# Reading a minibinder's interface with a DUF6879 protein

The surface covered by the binder combines several helices with neighboring strands and loops, and presents a mix of small, aromatic and charged side chains. It belongs to a DUF6879 domain-containing protein from Actinomycetes.

Target sequence: MAVSNETAAALFSDFERSAFRLETLQTYTIPRDQPSYERFLAGEPKPAEYNASWETTVRQHVAAGKTMQRVKVVRRPFTDYTRYMFAWALPGNVAAGEDYLILDLTDRRVDLPDQDFWLFDDTTVLLLHYNADGTLRDRDLADQADVDQYRRWRDLALAEAVPFGEYRDRA

Starting minibinder, 69 residues: LPEKMTVKEGLKILKDMGFSNDDAFYFAINAYKHFASKGIKANVETSILTQKEFYEALEKAMKSKSNYQ

The two are predicted to dock like this:
């Protein structure tokens, strides 16, 4: 069953050492981001304050000695949403200190789930479930019995992915 | 709006005012970041927001981009 907004939110403020995210979708449909995405599609320049709140949050966590990592699965040809994220979001996230890595699965298979998740402190897994249209349906906590499997998936994703800056340079 | 409220009460107020679940999530994020900046591990049931703190968390929530989703 889905967890409450306050339970999910507390995980992002209460983790002590690390947060890892696996991103599996090629397009996310996120109403609060839609105006920015439409400006990008129209060819408008990125606003200076585009993602300032998250960038500040990342800097604070990193300054406190915490790690924040993401692996984003991509497939070519890139969706417009992936191009948007590469152009407007990821550079700032990386500059703020987030370890953002790309796993290009266009021509290979890696034994990862089709399940977006956050793993906090090696101990707590928040699952993100999406509708077919890319909108978020709910968040749920994985059973503690399953956490070891998510740690293995995190390790595999990190081992196979390439840092965003390196990936972009190869393209 | 009460002069003081728990985070849980604040979330109910947002629901009653017609804010989305997504807005409520970002409100909680920003409320907890506020407590963390003061060295406090927030508790939804016992952590207290003033009316000013409620509006500040809500304002920040409305400006947030989706990095948690």
């Amino acid at each position: 069953m889905a967890v409450s907004n306050e339970t999910a939110a507390a995980l992002f403020s209460d983790f002590e050492r690390s947060a890892f995210r696996l991103e599996t979708l090629q397009t996310y449909t996120i109403p609060r981001d839609q105006p920015s995405y439409e400006r990008f599609l129209a060819g408008e320049p990125k606003p200076a304050e585009y993602n300032a709140s998250w960038e500040t949050t990342v800097r604070q966590h990193v300054a406190a000695g915490k790690t924040m990592q993401r692996v984003k699965v991509v497939r070519r040809p890139f969706t417009d949403y992936t191009r948007y994220m590469f152009a407007w979001a990821l550079p700032g996230n990386v500059a703020a200190g987030e370890d953002y890595l790309i796993l290009d699965l266009t021509d290979r298979r890696v034994d990862l789930p089709d399940q977006d998740f956050w793993l906090f402190d090696d101990t707590t897994v928040l699952l993100l479930h999406y509708n077919a249209d890319g909108t978020l349906r709910d968040r749920d906590l994985a059973d503690q019995a399953d956490v070891d499997q998510y740690r293995r998936w995190r390790d595999l994703a990190l081992a196979e992915a390439v840092p965003f800056g390196e990936y972009r340079d190869r393209a | 709006l009460p002069e003081k409220m728990t985070v849980k009460e604040g979330l109910k107020i947002l629901k009653d005012m017609g804010f989305s679940n997504d807005d409520a999530f970002y409100f909680a994020i920003n409320a907890y970041k506020h407590f963390a900046s003061k060295g406090i591990k927030a508790n939804v049931e016992t952590s207290i927001l003033t009316q000013k703190e409620f509006y500040e968390a809500l304002e920040k929530a409305m400006k947030s981009k989706s990095n948690y989703q």

All structures and outcomes here are predictions from a model, and none has been checked in the laboratory.

At the start, the binder's second helix lies against the target helix bearing A9 and F12, while its C-terminal tail reaches target W54 and R70. Each variant makes one or two replacements in the incumbent, the best design so far, and is compared with it. Replacements carry forward only when a variant becomes the incumbent.

## The tail and the rim of the site

What happens when L11M/N67T alters the first helix and the tail together?

Result: Predicted affinity is much lower. Binder M11 keeps leucine's contact with target E6 and adds N5. In the tail, T67 retains the packing against target W54 and the backbone hydrogen bond to R70, but loses asparagine's hydrogen bonds to target N51 and N93. Threonine may be too short to reach them, although the two replacements cannot be judged separately.

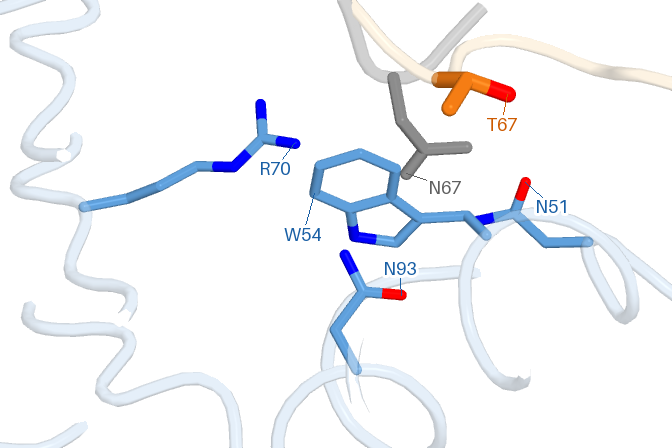
Binder N67T near target N51, W54, R70 and N93, with the old side chain gray, the new one orange and target residues blue. Dashes in these pictures mark polar contacts in a single prediction; only those that persist from model to model count as bonds in the text.

How does N21H, at the start of the second helix, fare?

Result: The score is essentially level. Both residues hydrogen-bond to target N5 through the backbone, which probably makes the side chain's identity less important.

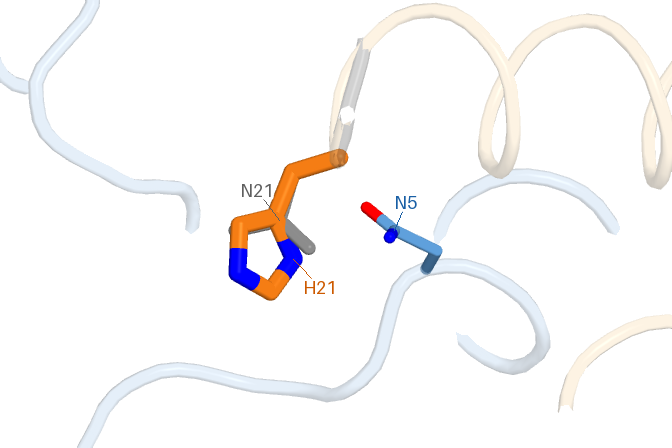
Binder N21H beside target N5.

What does the loop replacement K41Y do?

Result: This variant is far inferior by the score. Binder K41 rests against target D14, where a positive charge suits the acidic neighbor. With tyrosine, the binder cannot be placed reliably, so there are no new contacts to explain the drop.

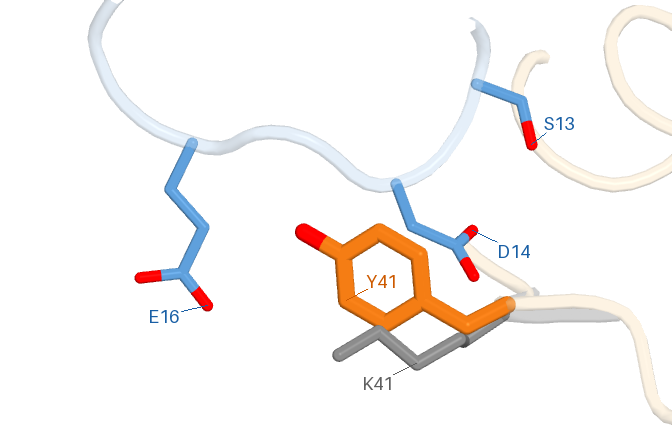
Binder K41Y, overlaid on the incumbent's pose, near target S13, D14 and E16.

And if serine takes that position, in A28T/K41S?

Result: Predicted affinity hardly moves. On the second helix, T28 settles against target E6 and A9, which alanine only grazes, while S41 has no lasting contact. Unless T28 compensates, the contact with target D14 is dispensable, so its loss alone is unlikely to explain the tyrosine result.

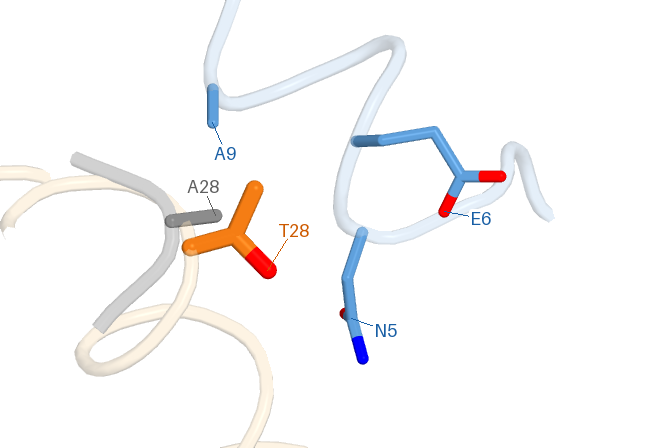
Binder A28T with target N5, E6 and A9.

## The faces of the second and third helices

What follows from placing an acid on the second helix with N30E?

Result: Predicted affinity is much higher, and this variant becomes the incumbent. Binder N30 has no stable partner on the target, whereas E30 hydrogen-bonds to target S53. Glutamate is longer and a good acceptor, which plausibly lets it reach the serine hydroxyl. In the tail, K65 gains a hydrogen bond to the backbone of target Y50, and S66 loses its backbone bond to target D33.

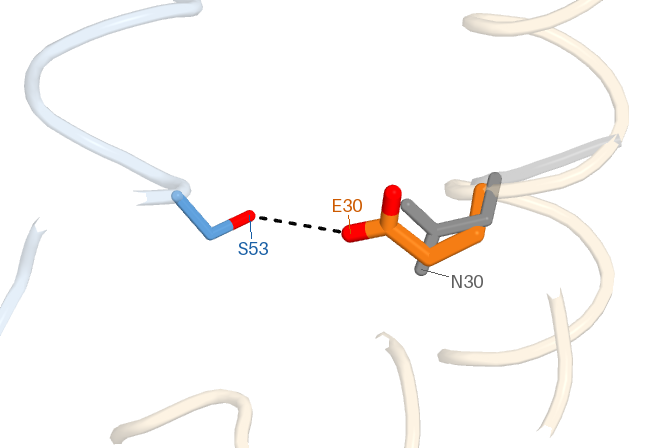
Binder N30E and target S53.

Does M62L, in the third helix, change the picture?

Result: It scores about the same as the incumbent. Methionine and leucine each merely brush target R32, so the exchange seems to matter little to the interface.

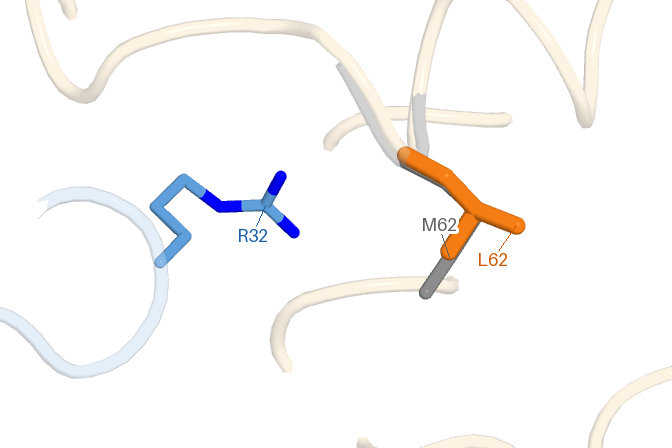
Binder M62L next to target R32.

How does the target respond to the larger ring of F25W?

Result: Predicted affinity is lower. Binder F25 nestles among target N5, A8, A9, F12 and R139, and tryptophan touches the same residues. Nearby, however, binder D22 loses its salt bridge to target R32, I29 its packing against target F12, and Y32 its hydrogen bond to the backbone of target E6. The extra bulk may shift the helix.

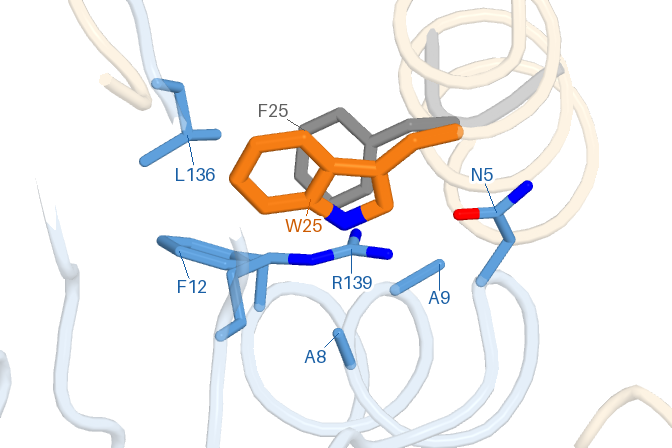
Binder F25W among target N5, A8, A9, F12, L136 and R139.

What about a branched aliphatic side chain there, F25I?

Result: By the score, it is greatly inferior. Of phenylalanine's partners, I25 keeps only target N5, and binder N21 loses its backbone bond to that residue. Binder D22 also switches its salt bridge from target R32 to R139. Hydrophobicity alone appears insufficient here, where a flat ring can span the patch.

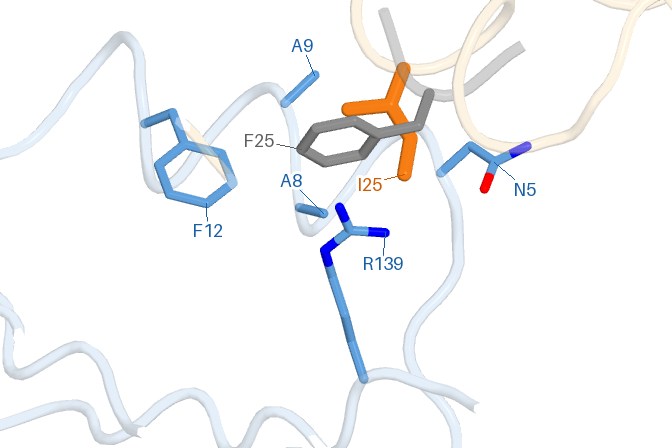
Binder F25I among target N5, A8, A9, F12 and R139.

## The tail and the connecting loop

Where does Y26D/N67T stand, with one replacement in the second helix and one in the tail?

Result: It is inferior by the score. Binder D26 trades tyrosine's packing against target R32 for a salt bridge, but binder D22 loses its own bridge to that arginine. T67 again lacks the hydrogen bond to target N51. Both variants containing N67T fall behind, which casts suspicion on threonine without isolating it.

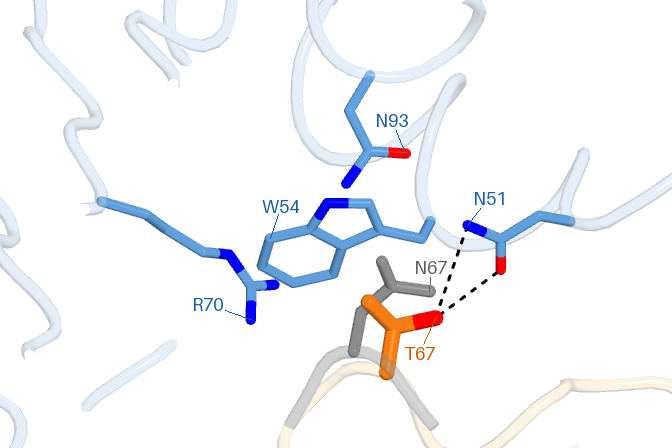
Binder N67T with target N51, W54, R70 and N93.

What comes of adding a ring to the tail through S66H?

Result: Predicted affinity is about unchanged. Binder S66 lies against target I30 and D33. Histidine instead touches target D33, Y50 and M85 and hydrogen-bonds to Y50. Its neighbors also rearrange, with binder K65 gaining a hydrogen bond to target S36 but losing the one to Y50's backbone, so gains and losses may cancel.

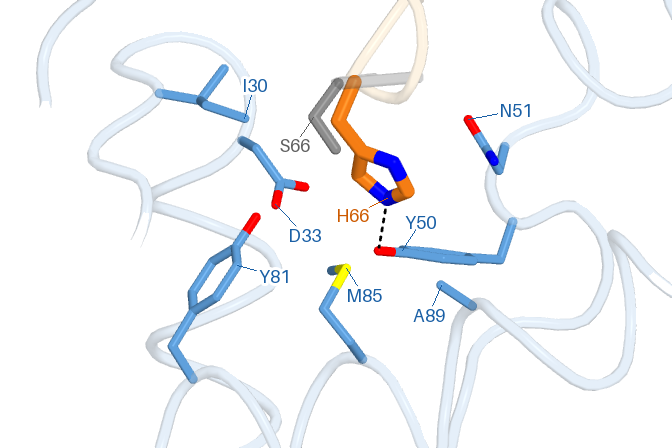
Binder S66H amid target I30, D33, Y50, N51, Y81, M85 and A89.

What is the effect of trimming a loop side chain with V44A?

Result: The variant is superior by the score and takes over as incumbent, carrying N30E/V44A. Valine and alanine both sit against target E6, so the local contacts offer no clear explanation. Far along the chain, binder S66 gains backbone and side-chain hydrogen bonds to target D33, perhaps because the smaller residue lets the binder seat differently.

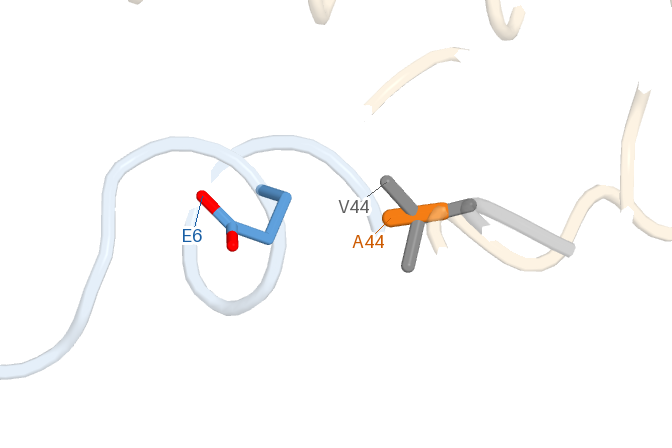
Binder V44A beside target E6.

How does the tail fare with the longer side chains of K65R/N67Q?

Result: The score shows no real difference. Binder R65 keeps lysine's hydrogen bond to the backbone of target Y50 and adds a salt bridge to target D33. Q67 gives up the hydrogen bond to target N51, keeps the one to N93, and adds others to W54 and R70. A longer amide seems acceptable in this pairing, but the added contacts bring no predicted advantage.

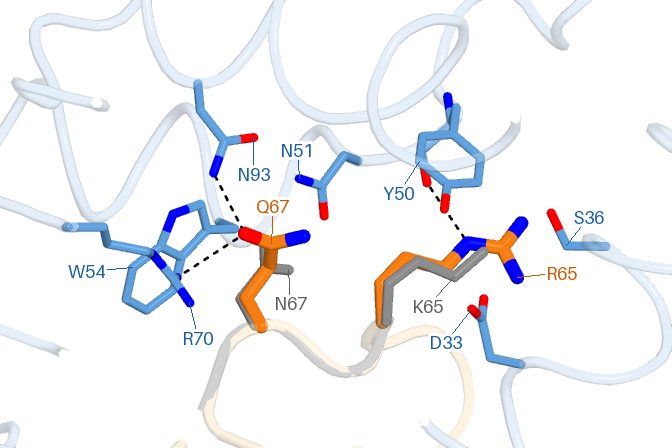
Binder K65R/N67Q with target D33, S36, Y50, N51, W54, R70 and N93.

## Around target E6 and R32

What does V7I/L11G do in the first helix?

Result: Predicted affinity is higher, and both replacements join the incumbent. Binder I7 just reaches target E6, where valine has no persistent contact, and G11 gives up most of leucine's contact with it. Meanwhile, binder A28 comes to rest against target E6, and Y32 against target S13. Removing leucine's bulk may let the second helix settle closer, though neither replacement is tested alone.

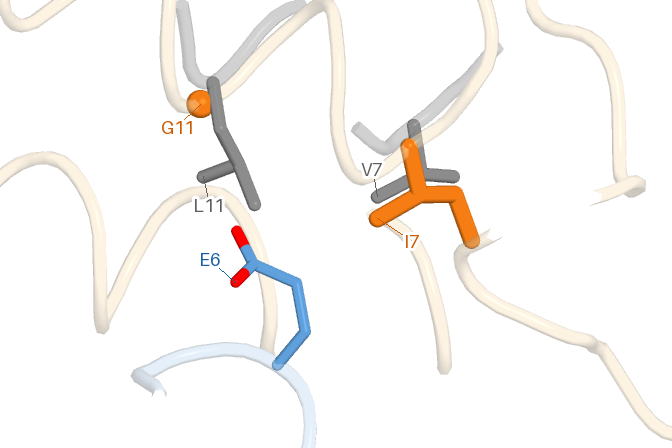
Binder V7I/L11G near target E6.

What if D23A/F25R removes an acid from the second helix and adds a base?

Result: Predicted affinity is far lower. In the incumbent, D23 forms a salt bridge with target R32, and F25 covers the patch around target A9 and F12. The variant has no trustworthy modelled placement. A charge on that largely nonpolar patch is a plausible cause, given the other results at position 25, but D23A may contribute.

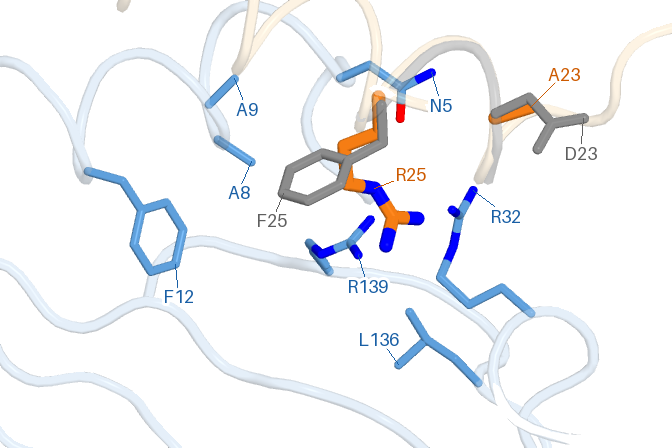
Binder D23A/F25R, overlaid on the incumbent's pose, with target N5, A8, A9, F12, R32, L136 and R139.

How do two aromatic residues in the first helix, I7Y/K8Y, compare?

Result: The pair is markedly inferior by the score. Binder Y7 presses against target E6, which isoleucine only skims, while Y8 stays as marginal as lysine. Binder Y32 loses its contacts with target E6 and A9 and engages target D14 instead. This suggests that the added bulk displaces the second helix.

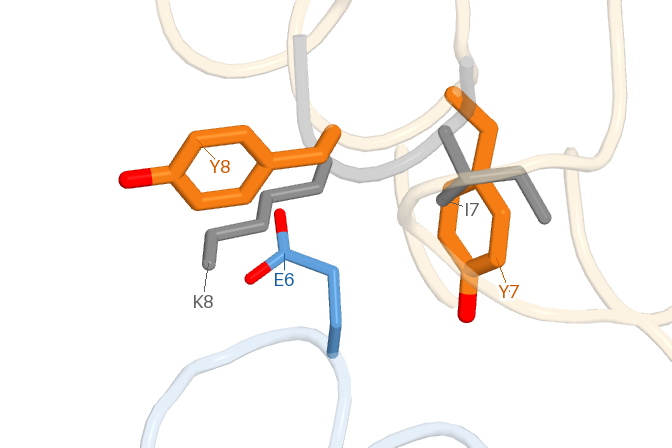
Binder I7Y/K8Y near target E6.

Does the length of the acid matter in D23E?

Result: Predicted affinity stays much the same. Binder D23 forms a salt bridge with target R32, whereas E23 hardly reaches it. That bridge therefore seems to contribute little, possibly because binder D22 still pairs with the arginine.

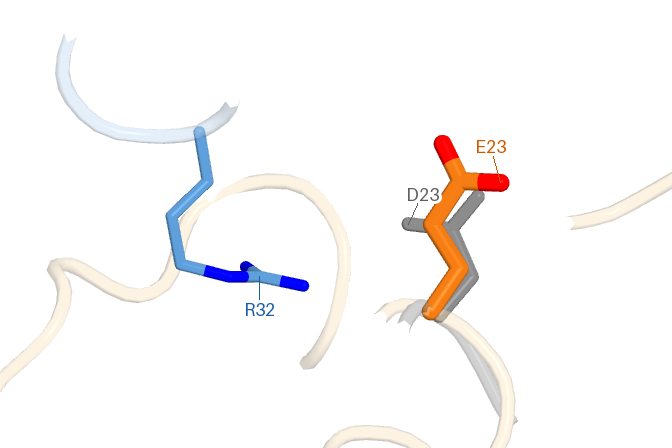
Binder D23E beside target R32.

## The interface as a whole

The best design of the series carries V7I/L11G/N30E/V44A. Its predicted affinity is much higher than that of the start, and its interface is modelled with confidence.

Final sequence: LPEKMTIKEGGKILKDMGFSNDDAFYFAIEAYKHFASKGIKANAETSILTQKEFYEALEKAMKSKSNYQ

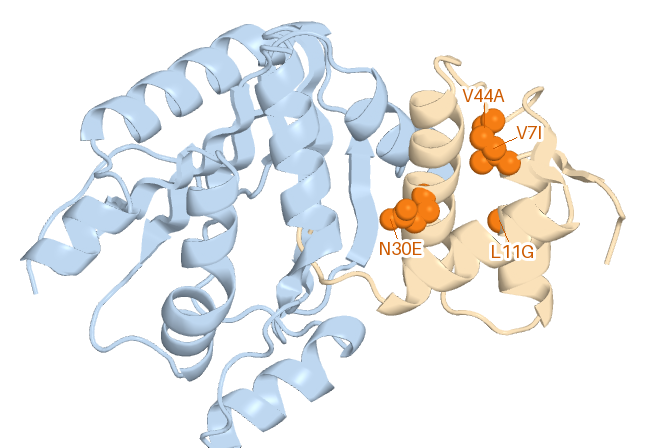
The final complex, with the target pale blue, the binder pale orange and side chains that differ from the start as orange spheres.

The predictions favor a second helix that lays F25, I29 and Y32 across the target surface around A9 and F12. Position 25 prefers phenylalanine to both tryptophan and isoleucine. Glutamate is strongly favored over asparagine at position 30, although its hydrogen bond may not be the whole reason: in the final model, it is binder K33 that bonds to target S53. Binder D22, D23 and Y26 meet target R32, with either acid tolerated at position 23.

In the tail, binder Y68 packs against target F12 and W54, and positions 67 to 69 make backbone hydrogen bonds to the target's strands. Position 67 appears to suit an amide that can reach target N51 or N93.

Near target E6, the predictions favor little bulk, with alanine at binder position 44 and glycine at 11 alongside isoleucine at 7. They disfavor tyrosine at 41, paired tyrosines at 7 and 8, and the combinations that put threonine at 67 or arginine at 25.